# Reshaping a helical minibinder against an NlpC/P60 domain

The surface this binder covered was largely hydrophobic: one face of a helix, the strands beside it, and a rim of loops bearing a tryptophan and several arginines. It belonged to our target, an NlpC/P60 domain-containing protein from unclassified Hyphomicrobiales.

Target sequence: MWGGRSAFGLDCSGLVQTALAACGIAAPRDSDQQESALGTALPLDARLRRGDLLFWAGHVGIVEDEATLLHANAFAMEVAREPLPRALARIAEKTPLRSIKRLGI

Starting binder, 73 residues: DIFEKIFRKMRKKAYELFRAGLDGFDEDTIREIVKELLEEVDDPDEEDLDFLIKLFRFIYEFIKDVVEILRSL

Predicted starting complex, target first:
Amino acid sequence: MWGGRSAFGLDCSGLVQTALAACGIAAPRDSDQQESALGTALPLDARLRRGDLLFWAGHVGIVEDEATLLHANAFAMEVAREPLPRALARIAEKTPLRSIKRLGI
Amino acid sequence: DIFEKIFRKMRKKAYELFRAGLDGFDEDTIREIVKELLEEVDDPDEEDLDFLIKLFRFIYEFIKDVVEILRSL
Repeated sequence: MWGGRSAFGLDCSGLVQTALAACGIAAPRDSDQQESALGTALPLDARLRRGDLLFWAGHVGIVEDEATLLHANAFAMEVAREPLPRALARIAEKTPLRSIKRLGI
Repeated sequence: DIFEKIFRKMRKKAYELFRAGLDGFDEDTIREIVKELLEEVDDPDEEDLDFLIKLFRFIYEFIKDVVEILRSL
């Protein structure tokens, strides 16, 4: 039963909040609040850099490097590292990328 | 909801362990951590406990990986 919750029941925004707190950065709990509060918005065609946050409706990921998205895979309960072009294309089939936020740290 | 409550407790515990500089936990250590978090709330059977162990490991590893990115900026 525990593993049968919705695929997006493990919203990784709480994990991002905790990681930011470990670095001394306060952040709100929910991904839409994080999207509003964190960093500086970039154009959606911006060249991505390590540390950029990508927001979708109800989901957040972080750029590990120019080729790699780090996000939570709630279905597998594993840290997912995906090639950025593949991840962006796959997720866009379900929901559009909403924003890119660059932290000023 | 009971899942969000457990998730919050696990995130808080992972934060505490990370701040203490502890890492490299084997399954037995994670099992004891999970049992301590649920001592006053639930008494899970072995199947539920195995799931919660996987959940905690996932939570800890994700937080660790994000912290490494953030500290490198």

Keep in mind that every structure and every shift in binding here came from computation, and no experiment checked them.

The binder's third helix lay across target Leu15, Ala19 and Met77, with its first helix alongside. A script made each mutant from the incumbent, the best design up to that point. Replacements always refer to the binder, and their contact partners to the target.

## F62Y + I63V

We began in the middle of the interface, where binder Phe62 sat among target Cys12, Leu15, His71, Ala72 and Val79, and its neighbor Ile63 touched Leu15, Thr18 and Ala19. The pair of replacements was predicted to be harmless, and the incumbent stayed. Tyrosine traded Ala72 for target Leu70, while valine kept the same partners, so the packing seemed largely preserved.

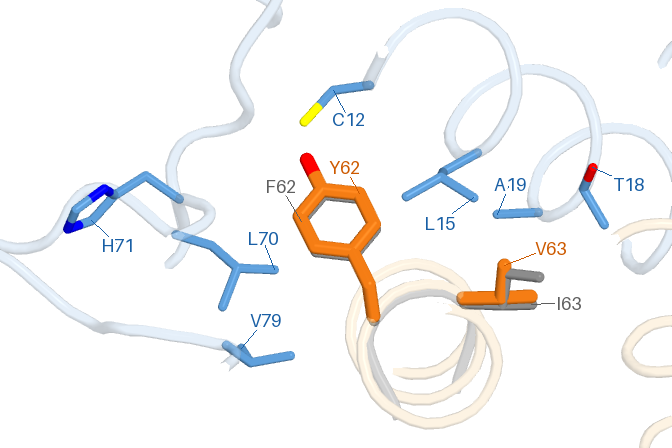
F62Y + I63V near target Leu15, Ala19 and His71, with old side chains gray, new ones orange and target residues blue. The close-ups each come from a single predicted structure, whose polar contacts are dashed; the text goes by what most predictions agree on, which may be fewer bonds.

## F51R + F62L

Binder Phe51 rested on target Trp2, Gly3 and Met77, and Phe62 occupied the central pocket. This mutant was inferior by the score. Arginine kept only Trp2, and leucine reached target Leu70 but lost Cys12, His71 and Val79. Leucine may have underfilled the pocket, although both rings went at once.

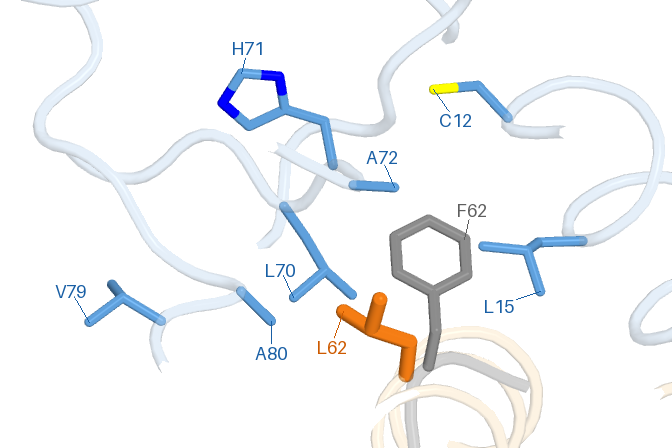
F62L among target Cys12, Leu15, His71 and Val79.

## I59V + I63L

Both binder isoleucines touched target Leu15, with Ile63 also covering Thr18 and Ala19. The predicted effect was neutral. Val59 held on to Leu15 while Leu63 let it go, suggesting some latitude in aliphatic shape here.

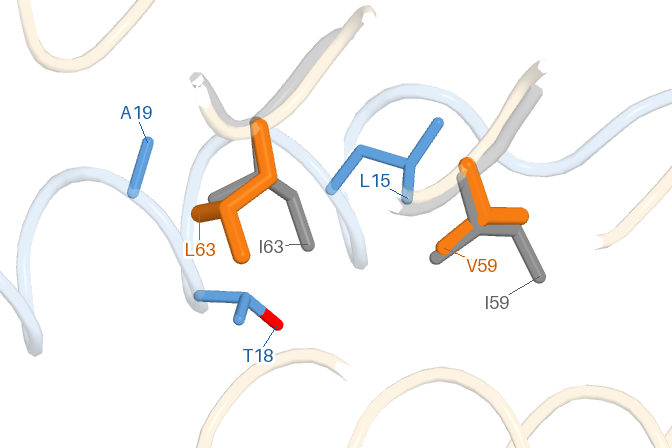
I59V + I63L beside target Leu15, Thr18 and Ala19.

## F51K + E68D

Here binder Phe51 gave up its ring beside target Trp2 and Met77, and Glu68, which grazed Arg50, was shortened. The calculation had no preference. Lysine only brushed Trp2 and Met77, and aspartate still grazed Arg50. So the ring at 51 looked dispensable, which pointed toward F62L as the earlier liability.

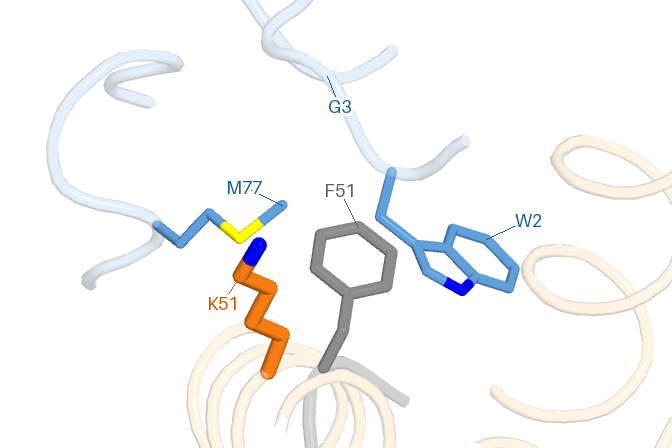
F51K beside target Trp2, Gly3 and Met77.

## F3Y + F58Y + F62L + I69N

These sites spanned the interface: binder Phe3 on target Trp2, Phe58 on Leu15, Ala72, Met77 and Glu78, Phe62 in the pocket, and Ile69 on Arg50, Ile62 and Glu64. The set was predicted to diminish binding sharply. No reliable bound arrangement emerged, so we could not trace the cause to particular contacts.

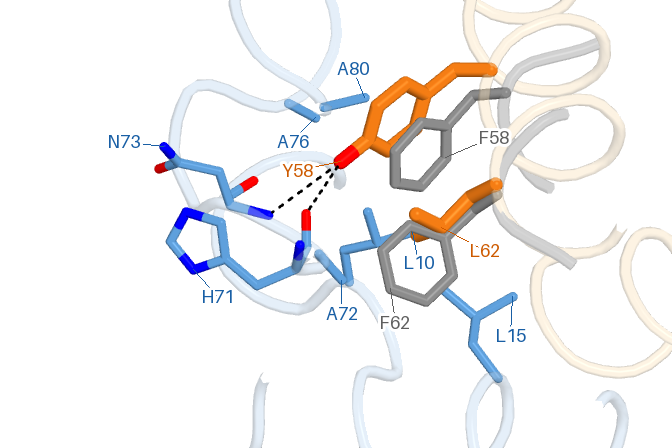
F58Y + F62L with target Leu15, His71 and Ala72.

## F7V + I59A

Binder Phe7 and Ile59 both leaned on target Leu15. Shrinking them left predicted binding about level. Valine merely brushed target Leu10, and alanine hardly reached Leu15. Elsewhere, binder Val41 and Asp48 made new contacts with target Trp2, perhaps compensating.

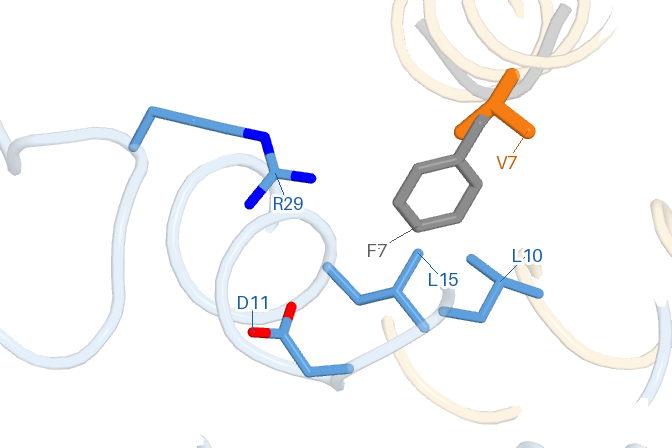
F7V + I59A near target Leu10, Asp11 and Leu15.

## Y15M + D48T + F51Y + V67A

Binder Tyr15 covered target Thr18, Ala21 and Ala22, Asp48 and Phe51 met Trp2, and Val67 touched Ala19 and Cys23. The mutant tied with the incumbent by the score. Met15 kept both alanines, Thr48 kept Trp2, Tyr51 lay on target Phe8 and Met77, and Ala67 just reached Cys23. New hydrogen bonds from binder Arg11 and Arg19 may have offset the thinner packing.

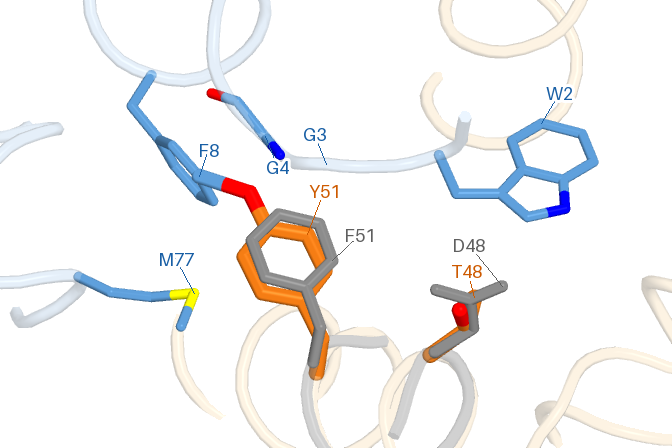
D48T + F51Y near target Trp2, Phe8 and Met77.

## L55V + F58M

Binder Leu55 and Phe58 shared target Met77, and the ring also reached Leu15, Ala72 and Glu78. Replacing both was predicted to be harmless. Valine stayed on Met77, while methionine lay along Met77, Glu78 and Val79. A flexible hydrophobic chain could apparently stand in for this ring.

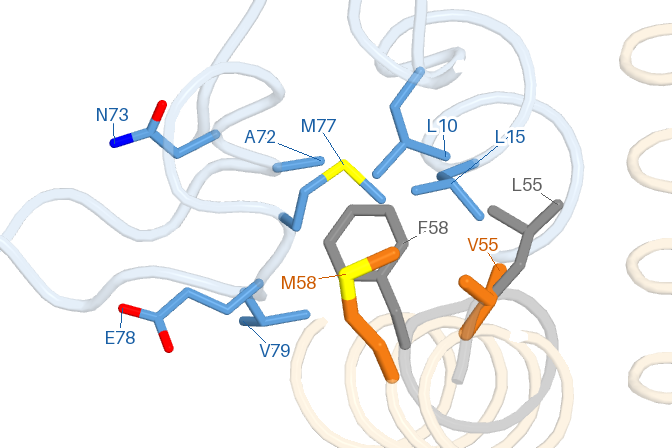
L55V + F58M beside target Met77, Glu78 and Val79.

## I6F + R19G + F51E + F58M

Binder Ile6 and Phe51 contacted target Trp2, Arg19 grazed Ala22, and Phe58 bridged Leu15 and Met77. The calculation strongly disfavored this combination. Phe6 and Gly19 had no lasting partners, Glu51 scarcely met Trp2, and Met58 retained only Met77. Lost packing was one plausible cause, and glycine may also have loosened the first helix.

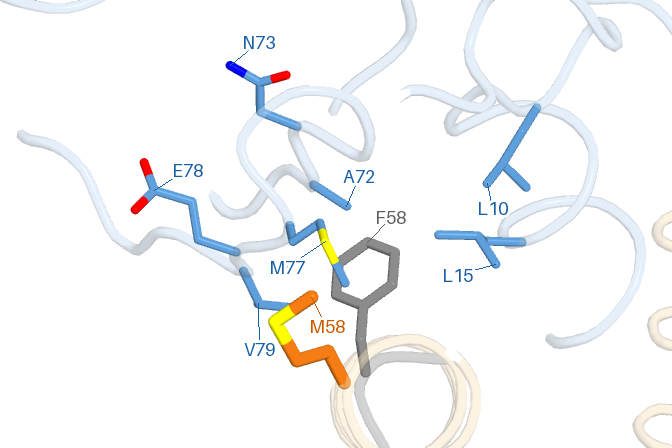
F58M near target Leu15, Ala72 and Met77.

## R11K + Y15V + F62Y + I63V

Binder Arg11 lay on target Gly14 and Leu15, close to Arg29, and Tyr15 covered Thr18, Ala21 and Ala22. Their replacements joined our opening pair, at the pocket and on Ala19. The predicted effect was negative. Lys11 still faced a like charge, Val15 lost Ala21, and Val63 kept only Thr18, though Tyr62 remained well packed. Since the opening pair had been neutral, the first-helix replacements probably carried the cost.

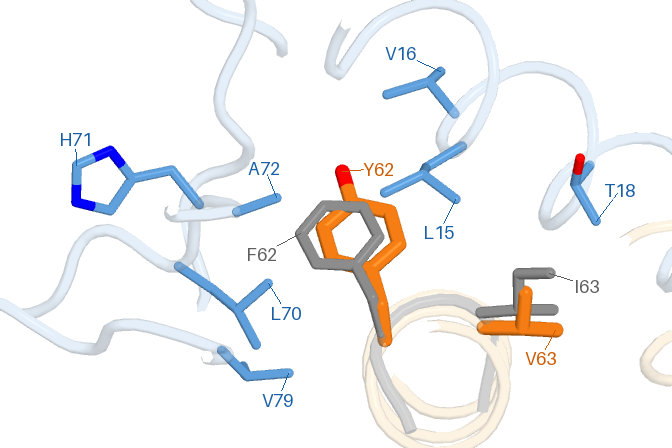
F62Y + I63V among target Leu15, Thr18, His71 and Val79.

## F51D + F62I + D65A + L70M

Besides the binder's rings on target Trp2 and in the pocket, this mutant changed Asp65, salt-bridged to Arg81, and binder Leu70, seated on Ala19, Leu20 and Cys23. It was far inferior by the score. Asp51 kept only Trp2, Ile62 lost Cys12 and His71, and alanine could not sustain the bridge. Met70 reached target Ile62 and Leu103, but apparently could not make up for those losses.

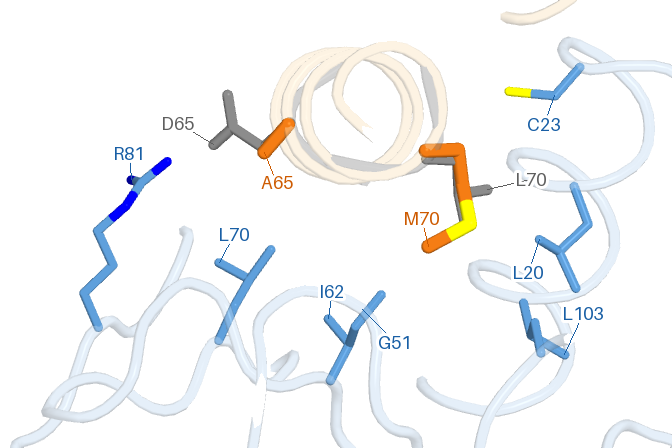
D65A + L70M near target Leu20, Cys23 and Arg81.

## R11E + I63V

Now consider binder Arg11 again, packed on target Gly14 and Leu15 with its charge near Arg29, together with Ile63 on Leu15, Thr18 and Ala19. This pair was predicted to boost binding and became the incumbent. Glu11 kept the packing and formed a salt bridge with Arg29, whose bridge to binder Glu4 disappeared. Val63 kept its partners. Turning repulsion into attraction was the likely benefit, though R11E was never tried alone.

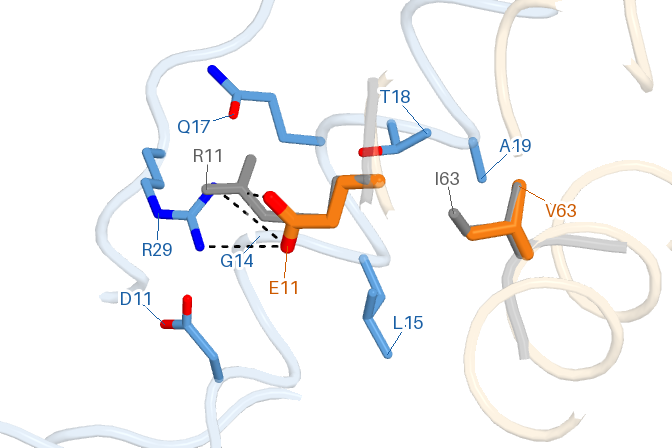
R11E + I63V with target Gly14, Leu15, Ala19 and Arg29.

## F7N + L70E

On that new background, binder Phe7 touched target Leu15, and binder Leu70 sat against Ala19, Leu20 and Cys23. The replacements were predicted to be very harmful, and the model could not place the binder with confidence. Position 7 had tolerated valine, so burying a charge at 70 was a reasonable suspect, without clearing the asparagine.

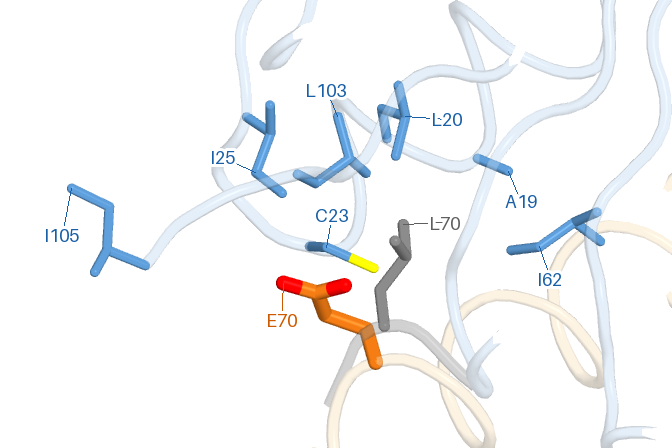
L70E near target Ala19, Leu20 and Cys23.

## E11D + F58L

Binder Glu11 held the bridge to target Arg29, while Phe58 stretched from Leu15 to Val79. The calculation disfavored this mutant. Asp11 hydrogen-bonded to target Thr18 and no longer bridged to Arg29, and Leu58 lost only Leu15. Methionine at 58 had shed that same contact without a predicted penalty, so aspartate's shorter reach seemed the likelier cause.

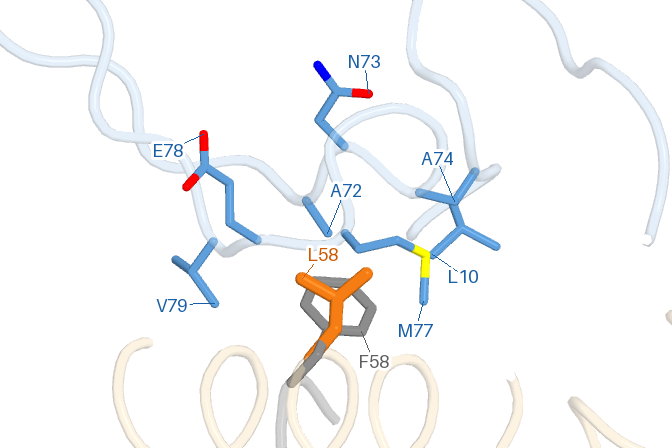
E11D + F58L is represented by F58L, beside target Ala72, Met77 and Val79.

## K35R + I59M + F62Y + L70I

Binder Lys35 had no regular partner, Ile59 touched target Leu15, Phe62 filled the pocket, and binder Leu70 met Ala19, Leu20 and Cys23. The result was superior by the score, and all four replacements were carried forward. Arg35 stayed clear of the target, Met59 kept Leu15, Tyr62 exchanged Cys12 for target Leu70, and Ile70 retained Leu20 and Cys23. Binder Val41 and Asp48 also engaged target Trp2. A better overall fit was plausible, but no single replacement could claim it.

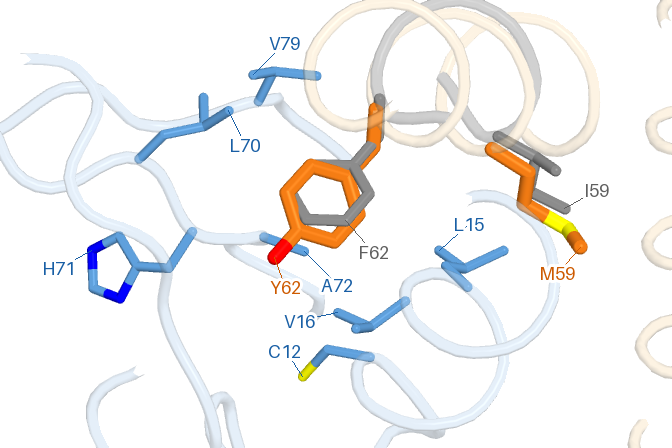
I59M + F62Y among target Leu15, Val16, Leu70 and His71.

## E11K + L55R + M59R + Y62W

Binder Glu11 paired with target Arg29, Leu55 touched Met77, Met59 touched Leu15, and Tyr62 held the pocket. The predicted effect was strongly negative. Lysine restored the repulsion with Arg29, Arg55 and Arg59 brought charge against hydrophobic Met77 and Leu15, and tryptophan lost target Leu70 and Val79. Any of these could have contributed.

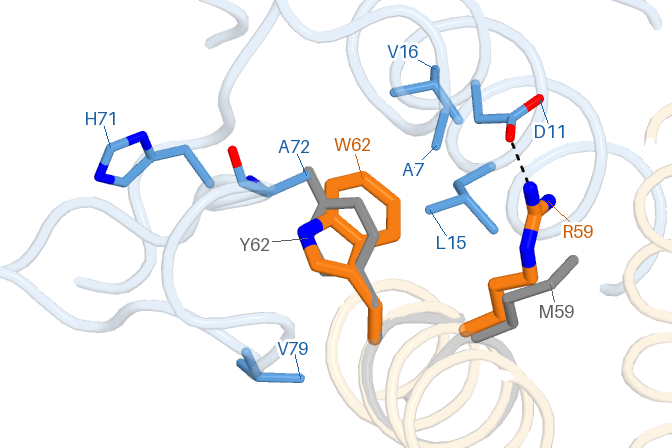
M59R + Y62W near target Leu15, Val16 and Val79.

## L22I + I53V

Neither binder Leu22, in a loop, nor Ile53, in the third helix, made sustained contact with the target. Even these conservative replacements were predicted to diminish binding. The new side chains also stayed off the target, yet binder Phe7 lost Leu15, and Val41 and the Asp48 hydrogen bond lost Trp2. Direct contacts did not explain this; the binder's internal packing may have shifted.

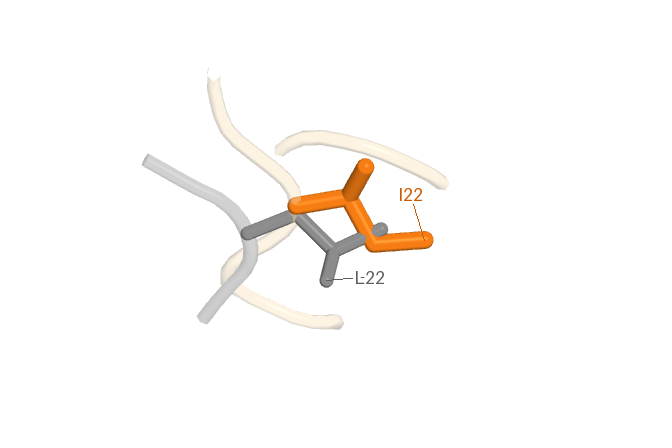
L22I, with no target residue close enough to be drawn.

## The resulting design

The best design overall carried R11E + K35R + I59M + F62Y + I63V + L70I. It was far superior to the start by the score, with a confidently modelled interface.

Final binder: DIFEKIFRKMEKKAYELFRAGLDGFDEDTIREIVRELLEEVDDPDEEDLDFLIKLFRFMYEYVKDVVEIIRSL

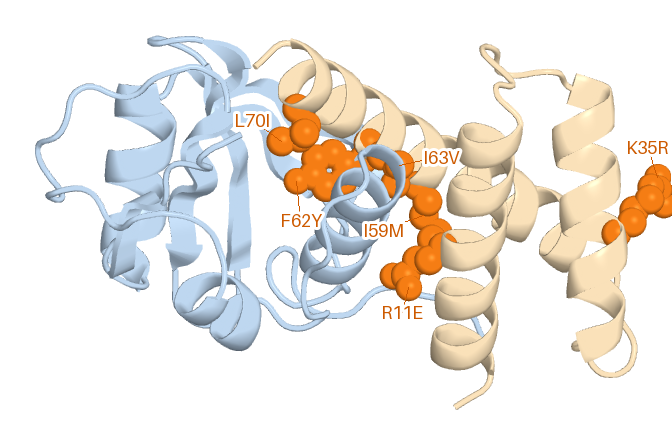
The whole final complex, with the target pale blue, the binder pale orange and side chains that differ from the start as orange spheres.

## What this target wanted

So what should you take away? The predictions favored phenylalanine or tyrosine at binder position 62, in the pocket lined by target Leu15, His71 and Val79. Around it, they favored hydrophobic side chains at 55, 58, 59 and 63, and leucine or isoleucine at 70 against target Leu20 and Cys23. At binder position 11 they favored glutamate, apparently long enough to pair with target Arg29. The best model also retained binder Asp65 against target Arg81, Val66 and Ile69 on the neighboring hydrophobic surface, and a cluster around target Trp2, though their individual value was not established.

The calculation disfavored mutants with leucine, isoleucine or tryptophan at binder position 62, lysine or aspartate at 11, an acid at 51, or charge at 55, 59 or 70. Each came with other replacements, so treat these as cautions, and remember that even residues away from the interface shifted predicted binding.